# Reading an antibody interface with a Bacillaceae DUF2507 protein

The starting design is an antibody Fv that sits across helices, strands and loops of a DUF2507 domain-containing protein from Bacillaceae. Its heavy-chain loops make most of the contacts, covering a hydrophobic patch and several acidic side chains, with the light chain alongside. All complexes here are modeled, and the binding outcomes are predictions drawn from them, not measurements.

Target: MVSTKLLKIDDLKQLHASGAGYDMIRYIGLPDILGKERDTMLYFMGKSLARKFEIETLEDIYSIFSILGWGRLELVKEKKKQLTFHLLDDSIVLRLKGPLDVDFRLEAGFLAEAVQRITERECECQEEIHKRIHQVKFDCFYIE

Starting design: VH: QITLKESGPTLVKPTQTLTLTCTFSGFEMKFKHERLSWIRQPPGKALEWLASIKRNDKKFYNPSLKSRLTVTKDTSKNQVVLTMTNMDPVDTATYYCARRKGRSYYYWGQGTLVTVSS VL: DIQMTQSPSSLSTSVGDRVTITCRASQDISKRLAWYQQKPGKAPKLLIYDATSLQSGVASRFSGSGSGTDFTFTISSLQPEDVATYFCQQSDSDSVTFGQGTKLEIK

Predicted structure:
């Protein structure tokens, strides 16, 4: 049975888990189960997760990324056909320097759906990892 | 990159109507909840919000000044226009255009000082 | 309208000191509060949104806390460039109101 009740950001603030526990499931366990289609499936899982939240503003998206331990998200560029975000903070530095092979497909899918909700424009999102500066870039492109 | 710039008269006589234009660049109004706002600050005093306008043309006005204010926009020109009627010397202030993304004002113009005197 | 009351109205402290400014809302506004810095002759600059979230490019010595009606803005170690007036702002209603401001000076 799938819950239809939207999650509130405030209800999640007091939940804590080991950072290593999350990273093991997110970057090893889940991709292993998903197999060779993992990049596509993680992307759509991200969209599915976004549909479970009440999202009205950019600040809501920033709060969700922070509370879920995904990092600090910042809109850095607004173009006619796209938005560009940066993802950074200590957790991103630690993950990019660490021993696990990390990806940001889930976060890209989440962001695409969240941006579509607050702009009412269909969009898709690509991520790019910039290891040298310990940063992730997300480009959200409008489909038109 | 993203800029907002206020333009209009800097001197207005009492009882006249003030019209200020905010010209913005580096963005389009894409987010349904964002607001472009007019905010004023009398010399040495607190900021006072005047009016806001959303992408869908919904308008919001400071209740104490609502009868004197009109805000409009022209998205093809990237402009938001404030009209304030029956100006008085107490309305002397710096008038700012500001962009509210979500619940906070991330971008402000430089402001324009409008003096109301005979 | 929701009234925002700031305290103190002015403050003079030494470089390196901890600075605390408070803002009280006349009703529960959850965490829908922002803090701004304004230097003479300049427009306000956003420092903190949603009561606690530091805006990008803002130094880590600035912080915010609180929820409901009572909010606190803190500078952990005052720097010379922090001399300014600080304002809170609520956005819980369709109307926007600002605190009256706190003028911060160095002794």
């Amino acid at each position: 049975m799938v819950s239809t009740k939207l999650l509130k950001i405030d209800d999640l603030k007091q939940l804590h888990a080991s950072g290593a526990g999350y990273d093991m499931i997110r970057y090893i366990g889940l991709p292993d189960i998903l197999g060779k289609e993992r990049d596509t499936m993680l992307y759509f899982m991200g969209k599915s997760l976004a549909r479970k939240f009440e999202i009205e503003t950019l600040e809501d998206i920033y709060s969700i990324f922070s509370i879920l331990g995904w990092g600090r998200l910042e809109l850095v560029k607004e173009k006619k056909k796209q938005l560009t975000f940066h993802l950074l903070d200590d957790s991103i530095v630690l993950r990019l320097k660490g021993p696990l092979d990390v990806d940001f497909r889930l976060e890209a899918g989440f962001l695409a759906e969240a941006v579509q909700r607050i702009t009412e424009r269909e969009c898709e999102c690509q991520e790019e990892i910039h290891k040298r500066i310990h940063q992730v870039k997300f480009d959200c492109f409008y489909i038109e | 990159q993203i800029t907002l710039k206020e333009s209009g008269p800097t001197l207005v006589k009492p009882t006249q109507t003030l019209t200020l234009t905010c010209t913005f660049s580096g963005f389009e109004m894409k987010f349904k909840h964002e607001r472009l706002s007019w905010i004023r600050q009398p010399p040495g005093k607190a900021l006072e919000w005047l009016a806001s306008i959303k992408r869908n043309d919904k308008k919001f006005y400071n209740p104490s000044l609502k009868s004197r204010l009109t805000v409009t926009k022209d998205t093809s020109k990237n402009q938001v226009v404030l009209t304030m009627t029956n100006m008085d010397p107490v309305d002397t202030a710096t008038y700012y255009c500001a962009r509210r993304k979500g619940r906070s004002y991330y971008y402000w113009g430089q402001g324009t000082l409008v003096t109301v005197s005979s | 309208d929701i009234q925002m009351t700031q305290s103190p109205s002015s403050l003079s402290t030494s470089v390196g000191d901890r600075v605390t400014i408070t803002c009280r809302a006349s009703q529960d506004i959850s965490k829908r509060l922002a803090w701004y810095q304004q230097k003479p002759g300049k427009a306000p600059k956003l420092l903190i949104y949603d009561a606690t979230s530091l805006q990008s490019g803002v130094a880590s010595r600035f912080s915010g806390s609180g929820s409901g009606t009572d909010f606190t803005f803190t500078i952990s170690s005052l720097q010379p460039e922090d001399v300014a007036t600080y304002f809170c702002q609520q956005s819980d209603s369709d109307s926007v109101t600002f605190g009256q401001g706190t003028k911060l000076e160095i002794k």

Residues are numbered sequentially along each chain, not by an antibody scheme. Each variant is compared with the parent sequence, meaning the best design up to that point.

## 1. Heavy-chain K30V

Lys30 in CDR-H1 rests against target Lys80 and Tyr142, hydrogen-bonds to the backbone of Lys79 and Lys80, and lies near Arg121. With valine, the variant scores far above the parent sequence, and K30V is carried forward.

Val30 only grazes target Ile118, Thr119, Arg121 and Tyr142, while heavy-chain Lys101 gains packing against target Leu58. Relieving charge repulsion with Arg121 probably outweighs the lost hydrogen bonds.

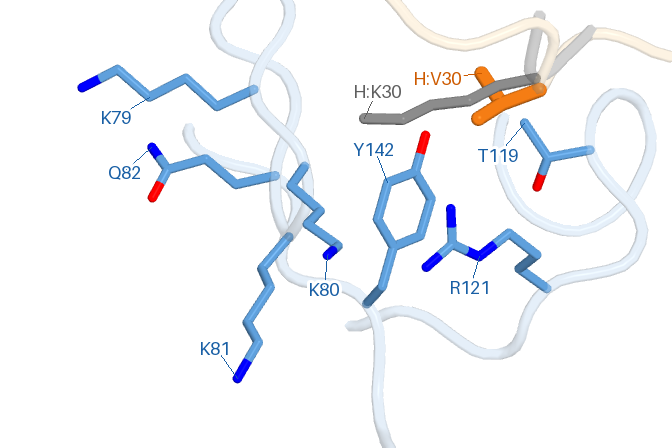
Heavy-chain K30V, with the old side chain gray, the new one orange, and target residues including Lys80, Arg121 and Tyr142 blue. The close-ups each come from a single predicted structure, whose polar contacts are dashed; the text follows the consensus of the predictions, so the two can differ.

## 2. Heavy-chain G26P

Gly26 in CDR-H1 makes only marginal contact with target Glu78. The proline variant ranks worse, so glycine stays.

Pro26 finds no consistent partner. Heavy-chain Arg99 loses its salt bridge to target Glu78, and Lys101 its packing against target Leu58. Proline's restricted backbone may reshape CDR-H1 and disturb neighboring CDR-H3.

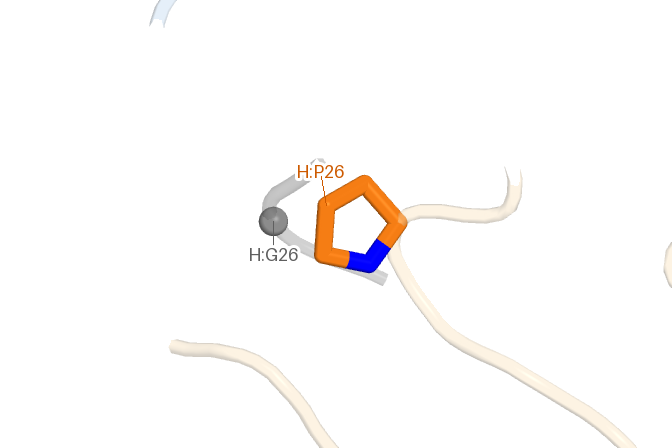
Heavy-chain G26P, with no target residue near enough to be drawn.

## 3. Heavy-chain R55Q

Arg55 in CDR-H2 forms a salt bridge with target Glu120 and a hydrogen bond to the backbone of Thr119. Glutamine scores far below the parent sequence and is dropped.

The modeled complex is too uncertain to read contacts from. Glutamine is shorter and neutral, so the loss of reach and charge is a plausible cause.

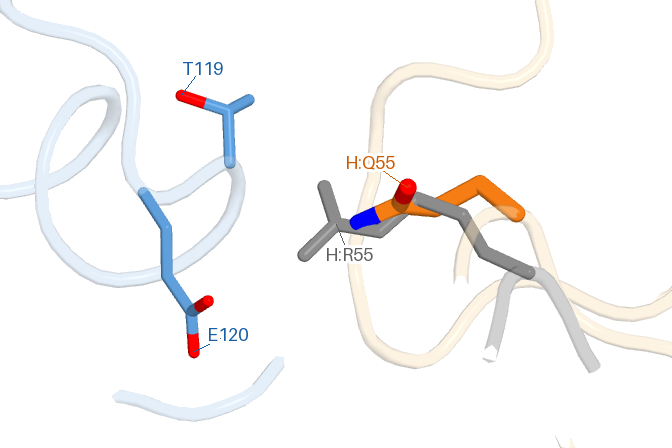
Heavy-chain R55Q beside target Thr119 and Glu120.

## 4. Heavy-chain K32N

Lys32 in CDR-H1 shares a backbone hydrogen bond with target Ile118, lies against Ile118 and Glu120, and forms a salt bridge with the latter. This substitution ranks worse and is not kept.

Asn32 preserves the backbone bond and packing but offers Glu120 only a hydrogen bond. Heavy-chain Arg55 also loses its salt bridge to that glutamate. This acidic part of the target seems to prefer a positive partner.

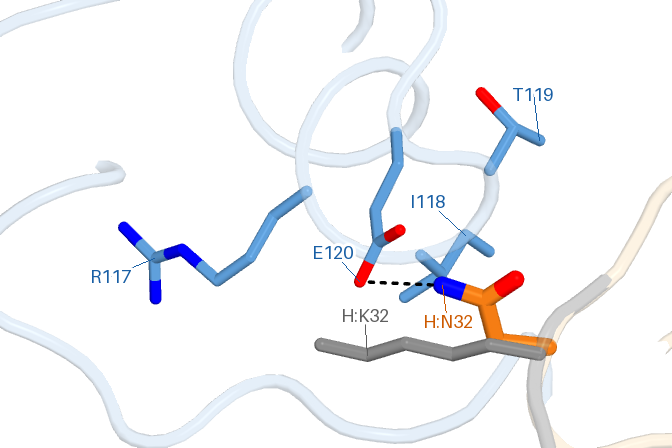
Heavy-chain K32N with target Arg117, Ile118, Thr119 and Glu120.

## 5. Heavy-chain S104N

Ser104 in CDR-H3 lightly brushes target Glu59. With asparagine, the ranking is essentially unchanged, and the parent sequence stands.

Asn104 hydrogen-bonds to Glu59, but heavy-chain His33 loses its bond to the backbone of target Glu56. The gain and loss may cancel.

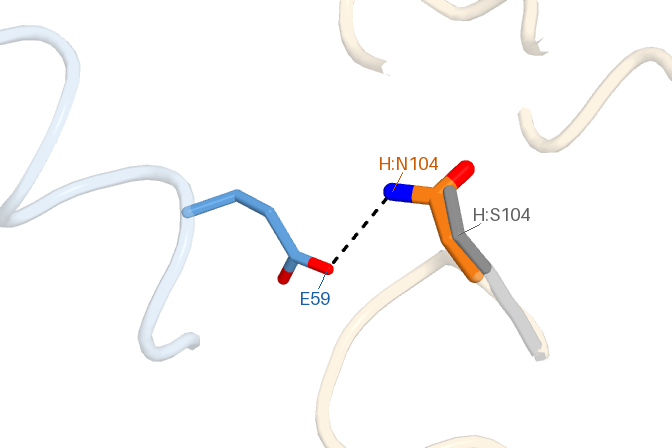
Heavy-chain S104N next to target Glu59.

## 6. Light-chain K31D

Lys31 in CDR-L1 sits near another positive residue, target Lys13. Reversing its charge leaves the variant about level with the parent sequence, which keeps lysine.

Asp31 forms a salt bridge with Lys13 but also lies near target Asp10, apparently exchanging one repulsion for another. The bond from heavy-chain His33 to the target Glu56 backbone is lost here too.

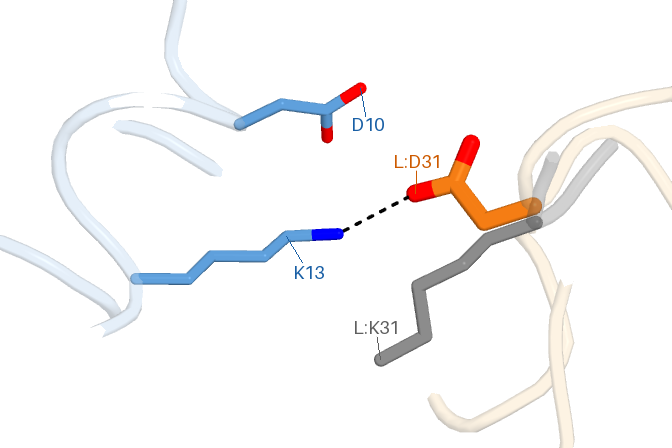
Light-chain K31D with target Asp10 and Lys13.

## 7. Heavy-chain F31Y

Phe31 in CDR-H1 nestles among target Leu58, Leu75, Leu83, Ile118 and Thr119. Tyrosine ranks far worse and is set aside.

No reliable binding arrangement is predicted. Tyrosine adds only a hydroxyl, but this largely hydrophobic pocket probably lacks the room or the polar partner needed to bury one.

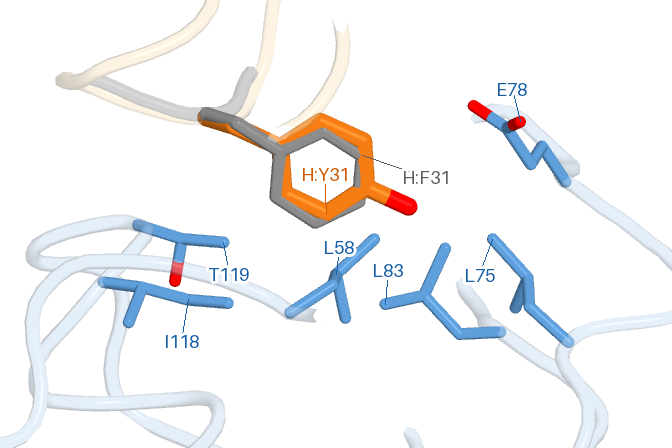
Heavy-chain F31Y among target Leu58, Leu75, Leu83, Ile118 and Thr119.

## 8. Heavy-chain R55H

Histidine now replaces the arginine that engages target Glu120 and the Thr119 backbone. The result falls far below the parent sequence, so Arg55 remains.

His55 hydrogen-bonds to Glu120, and the antibody shifts. CDR-H1 picks up contacts with target Lys80, Thr119 and Glu56, but heavy-chain Lys32 and Arg99 lose their salt bridges, and Lys101 comes off target Leu58. Like glutamine, a shorter and mostly neutral histidine seems unable to anchor this spot.

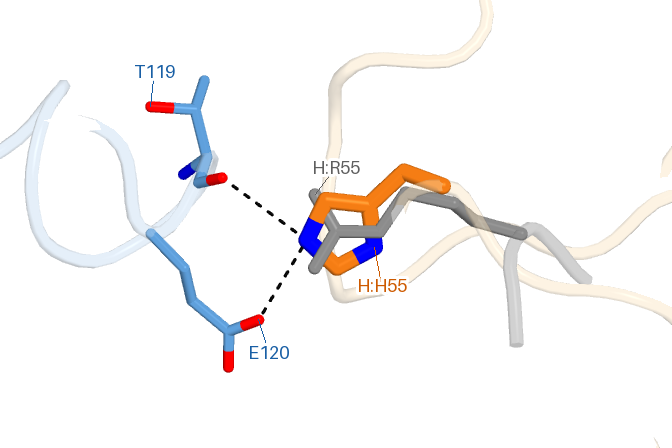
Heavy-chain R55H alongside target Thr119 and Glu120.

## 9. Heavy-chain R55G

This substitution removes the side chain that reaches target Thr119 and Glu120. Glycine ranks far worse than the parent sequence and is discarded.

The antibody cannot be placed with confidence. Glycine may also loosen the loop, but the simplest reading of all three replacements is that the position needs arginine's length and charge.

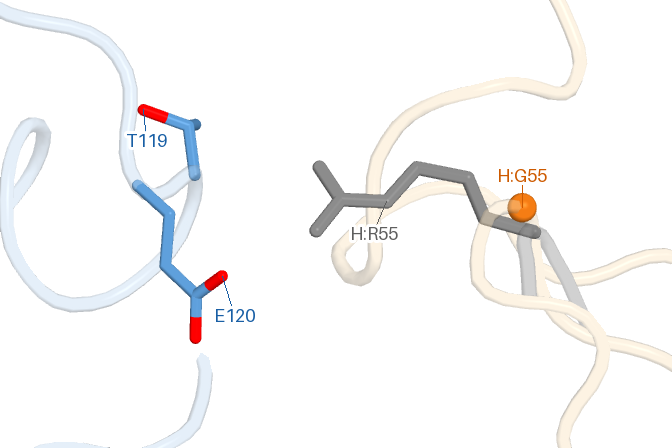
Heavy-chain R55G with target Thr119 and Glu120.

## 10. Heavy-chain S104R

Arginine takes the place of the small serine at the edge of target Glu59. The variant scores far below the parent sequence, and serine is retained.

There is no dependable model of the new contacts. Since asparagine is tolerated, arginine may be too bulky, or its charge unwelcome in an already basic CDR-H3, despite the nearby glutamate.

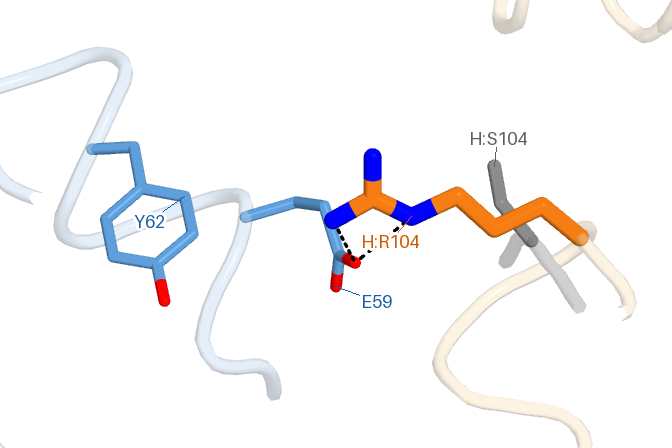
Heavy-chain S104R near target Glu59 and Tyr62.

## 11. Light-chain S56Y

Ser56 in CDR-L2 hydrogen-bonds to target Glu74. Tyrosine roughly ties with the parent sequence and is not adopted.

Tyr56 leans against Glu74 instead of bonding to it, and heavy-chain Lys101 loses its packing with target Leu58. Either kind of contact with Glu74 appears acceptable.

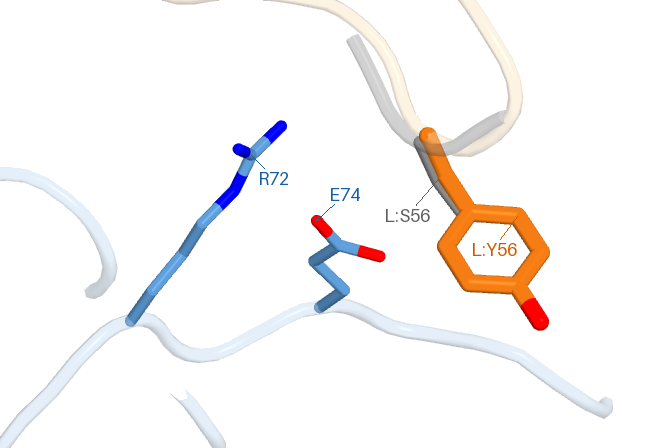
Light-chain S56Y beside target Arg72 and Glu74.

## 12. Heavy-chain H33N

His33 in CDR-H1 lies against target Glu56 and hydrogen-bonds to its backbone. Asparagine ranks better, so H33N joins K30V in the parent sequence.

Asn33 keeps the backbone bond and adds one to the Glu56 side chain. Heavy-chain Lys32 moves its salt bridge from target Glu120 to Glu56, and heavy-chain Arg103 gains packing against target Glu59. The compact amide probably allows a better polar network around Glu56.

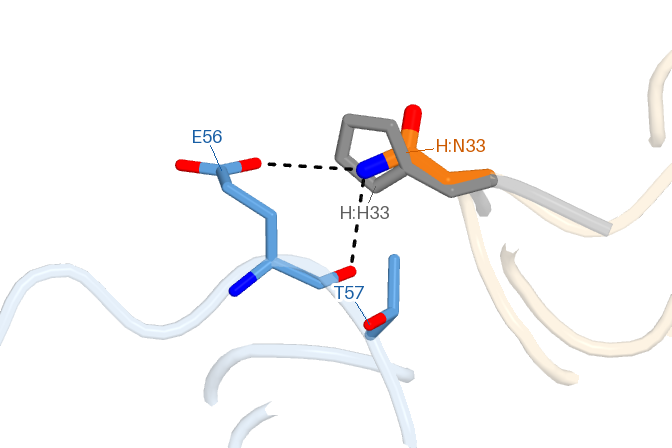
Heavy-chain H33N with target Glu56 and Thr57.

## 13. Heavy-chain G102S

Gly102 in CDR-H3 just skims target Thr57 and Glu59. Serine puts the variant far below the updated parent sequence, so glycine stays.

Ser102 presses against Thr57 and hydrogen-bonds to Glu59. However, neighboring heavy-chain Arg103 loses its hydrogen bonds to both, along with its packing against Glu59. Even a small side chain here seems to displace more valuable contacts.

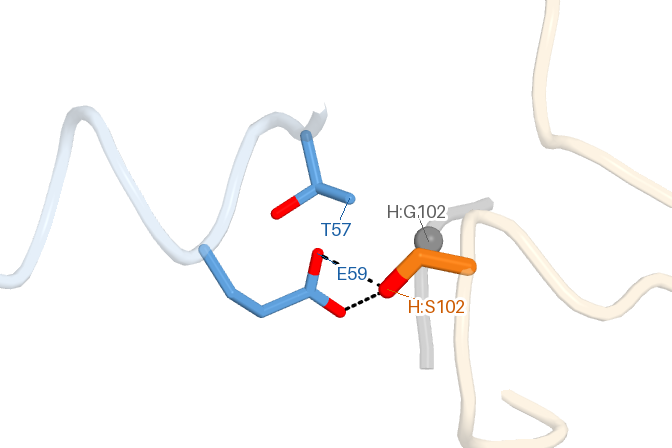
Heavy-chain G102S next to target Thr57 and Glu59.

## 14. Heavy-chain K101Y

Lys101 in CDR-H3 touches target Leu58 and forms a salt bridge with Glu78. The tyrosine variant scores above the parent sequence and is kept.

Tyr101 packs against target Leu58, Leu75 and Glu78 and hydrogen-bonds to Glu78. Elsewhere in the heavy chain, Phe27 gains packing with target Glu78 and the Gly102 backbone bonds to target Glu59, while Phe31 gives up its packing with Leu58. Tyrosine likely suits this mixed surface by offering a ring to the leucines and a hydroxyl to the acid.

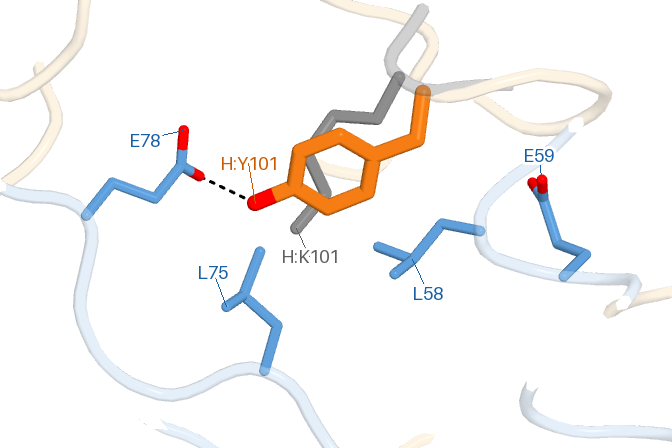
Heavy-chain K101Y among target Leu58, Glu59, Leu75 and Glu78.

## The final design and what the target wants

The best design combines heavy-chain K30V, H33N and K101Y. It ranks far better than the start, and its interface is predicted with confidence.

Final design: VH: QITLKESGPTLVKPTQTLTLTCTFSGFEMVFKNERLSWIRQPPGKALEWLASIKRNDKKFYNPSLKSRLTVTKDTSKNQVVLTMTNMDPVDTATYYCARRYGRSYYYWGQGTLVTVSS VL: DIQMTQSPSSLSTSVGDRVTITCRASQDISKRLAWYQQKPGKAPKLLIYDATSLQSGVASRFSGSGSGTDFTFTISSLQPEDVATYFCQQSDSDSVTFGQGTKLEIK

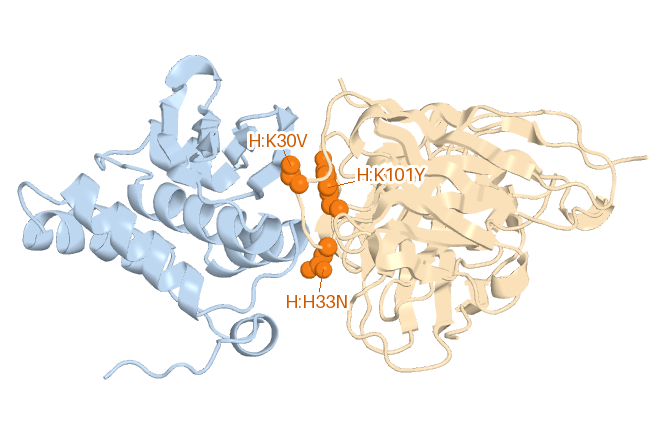
The whole final complex, with the target pale blue, the binder pale orange, and side chains that differ from the start as orange spheres.

The predictions favor an aromatic center surrounded by partners for the target's acids. On the heavy chain, that means Phe31 in the hydrophobic pocket and Tyr101 where the target's leucines meet Glu78. Around them, heavy-chain Arg55 pairs with target Glu120, Lys32 and Asn33 with Glu56, and the unvaried Arg99 and Arg103 with Glu78 and Asp60. Heavy-chain position 30, near target Arg121, does better with neutral valine than with lysine.

The models disfavor a hydroxyl on heavy-chain Phe31, shorter neutral residues at 32 or 55, proline at 26, serine at 102 and arginine at 104. Light-chain positions 31 and 56 look more forgiving. Judge any new hydrogen bond or salt bridge by what it costs the neighboring contacts.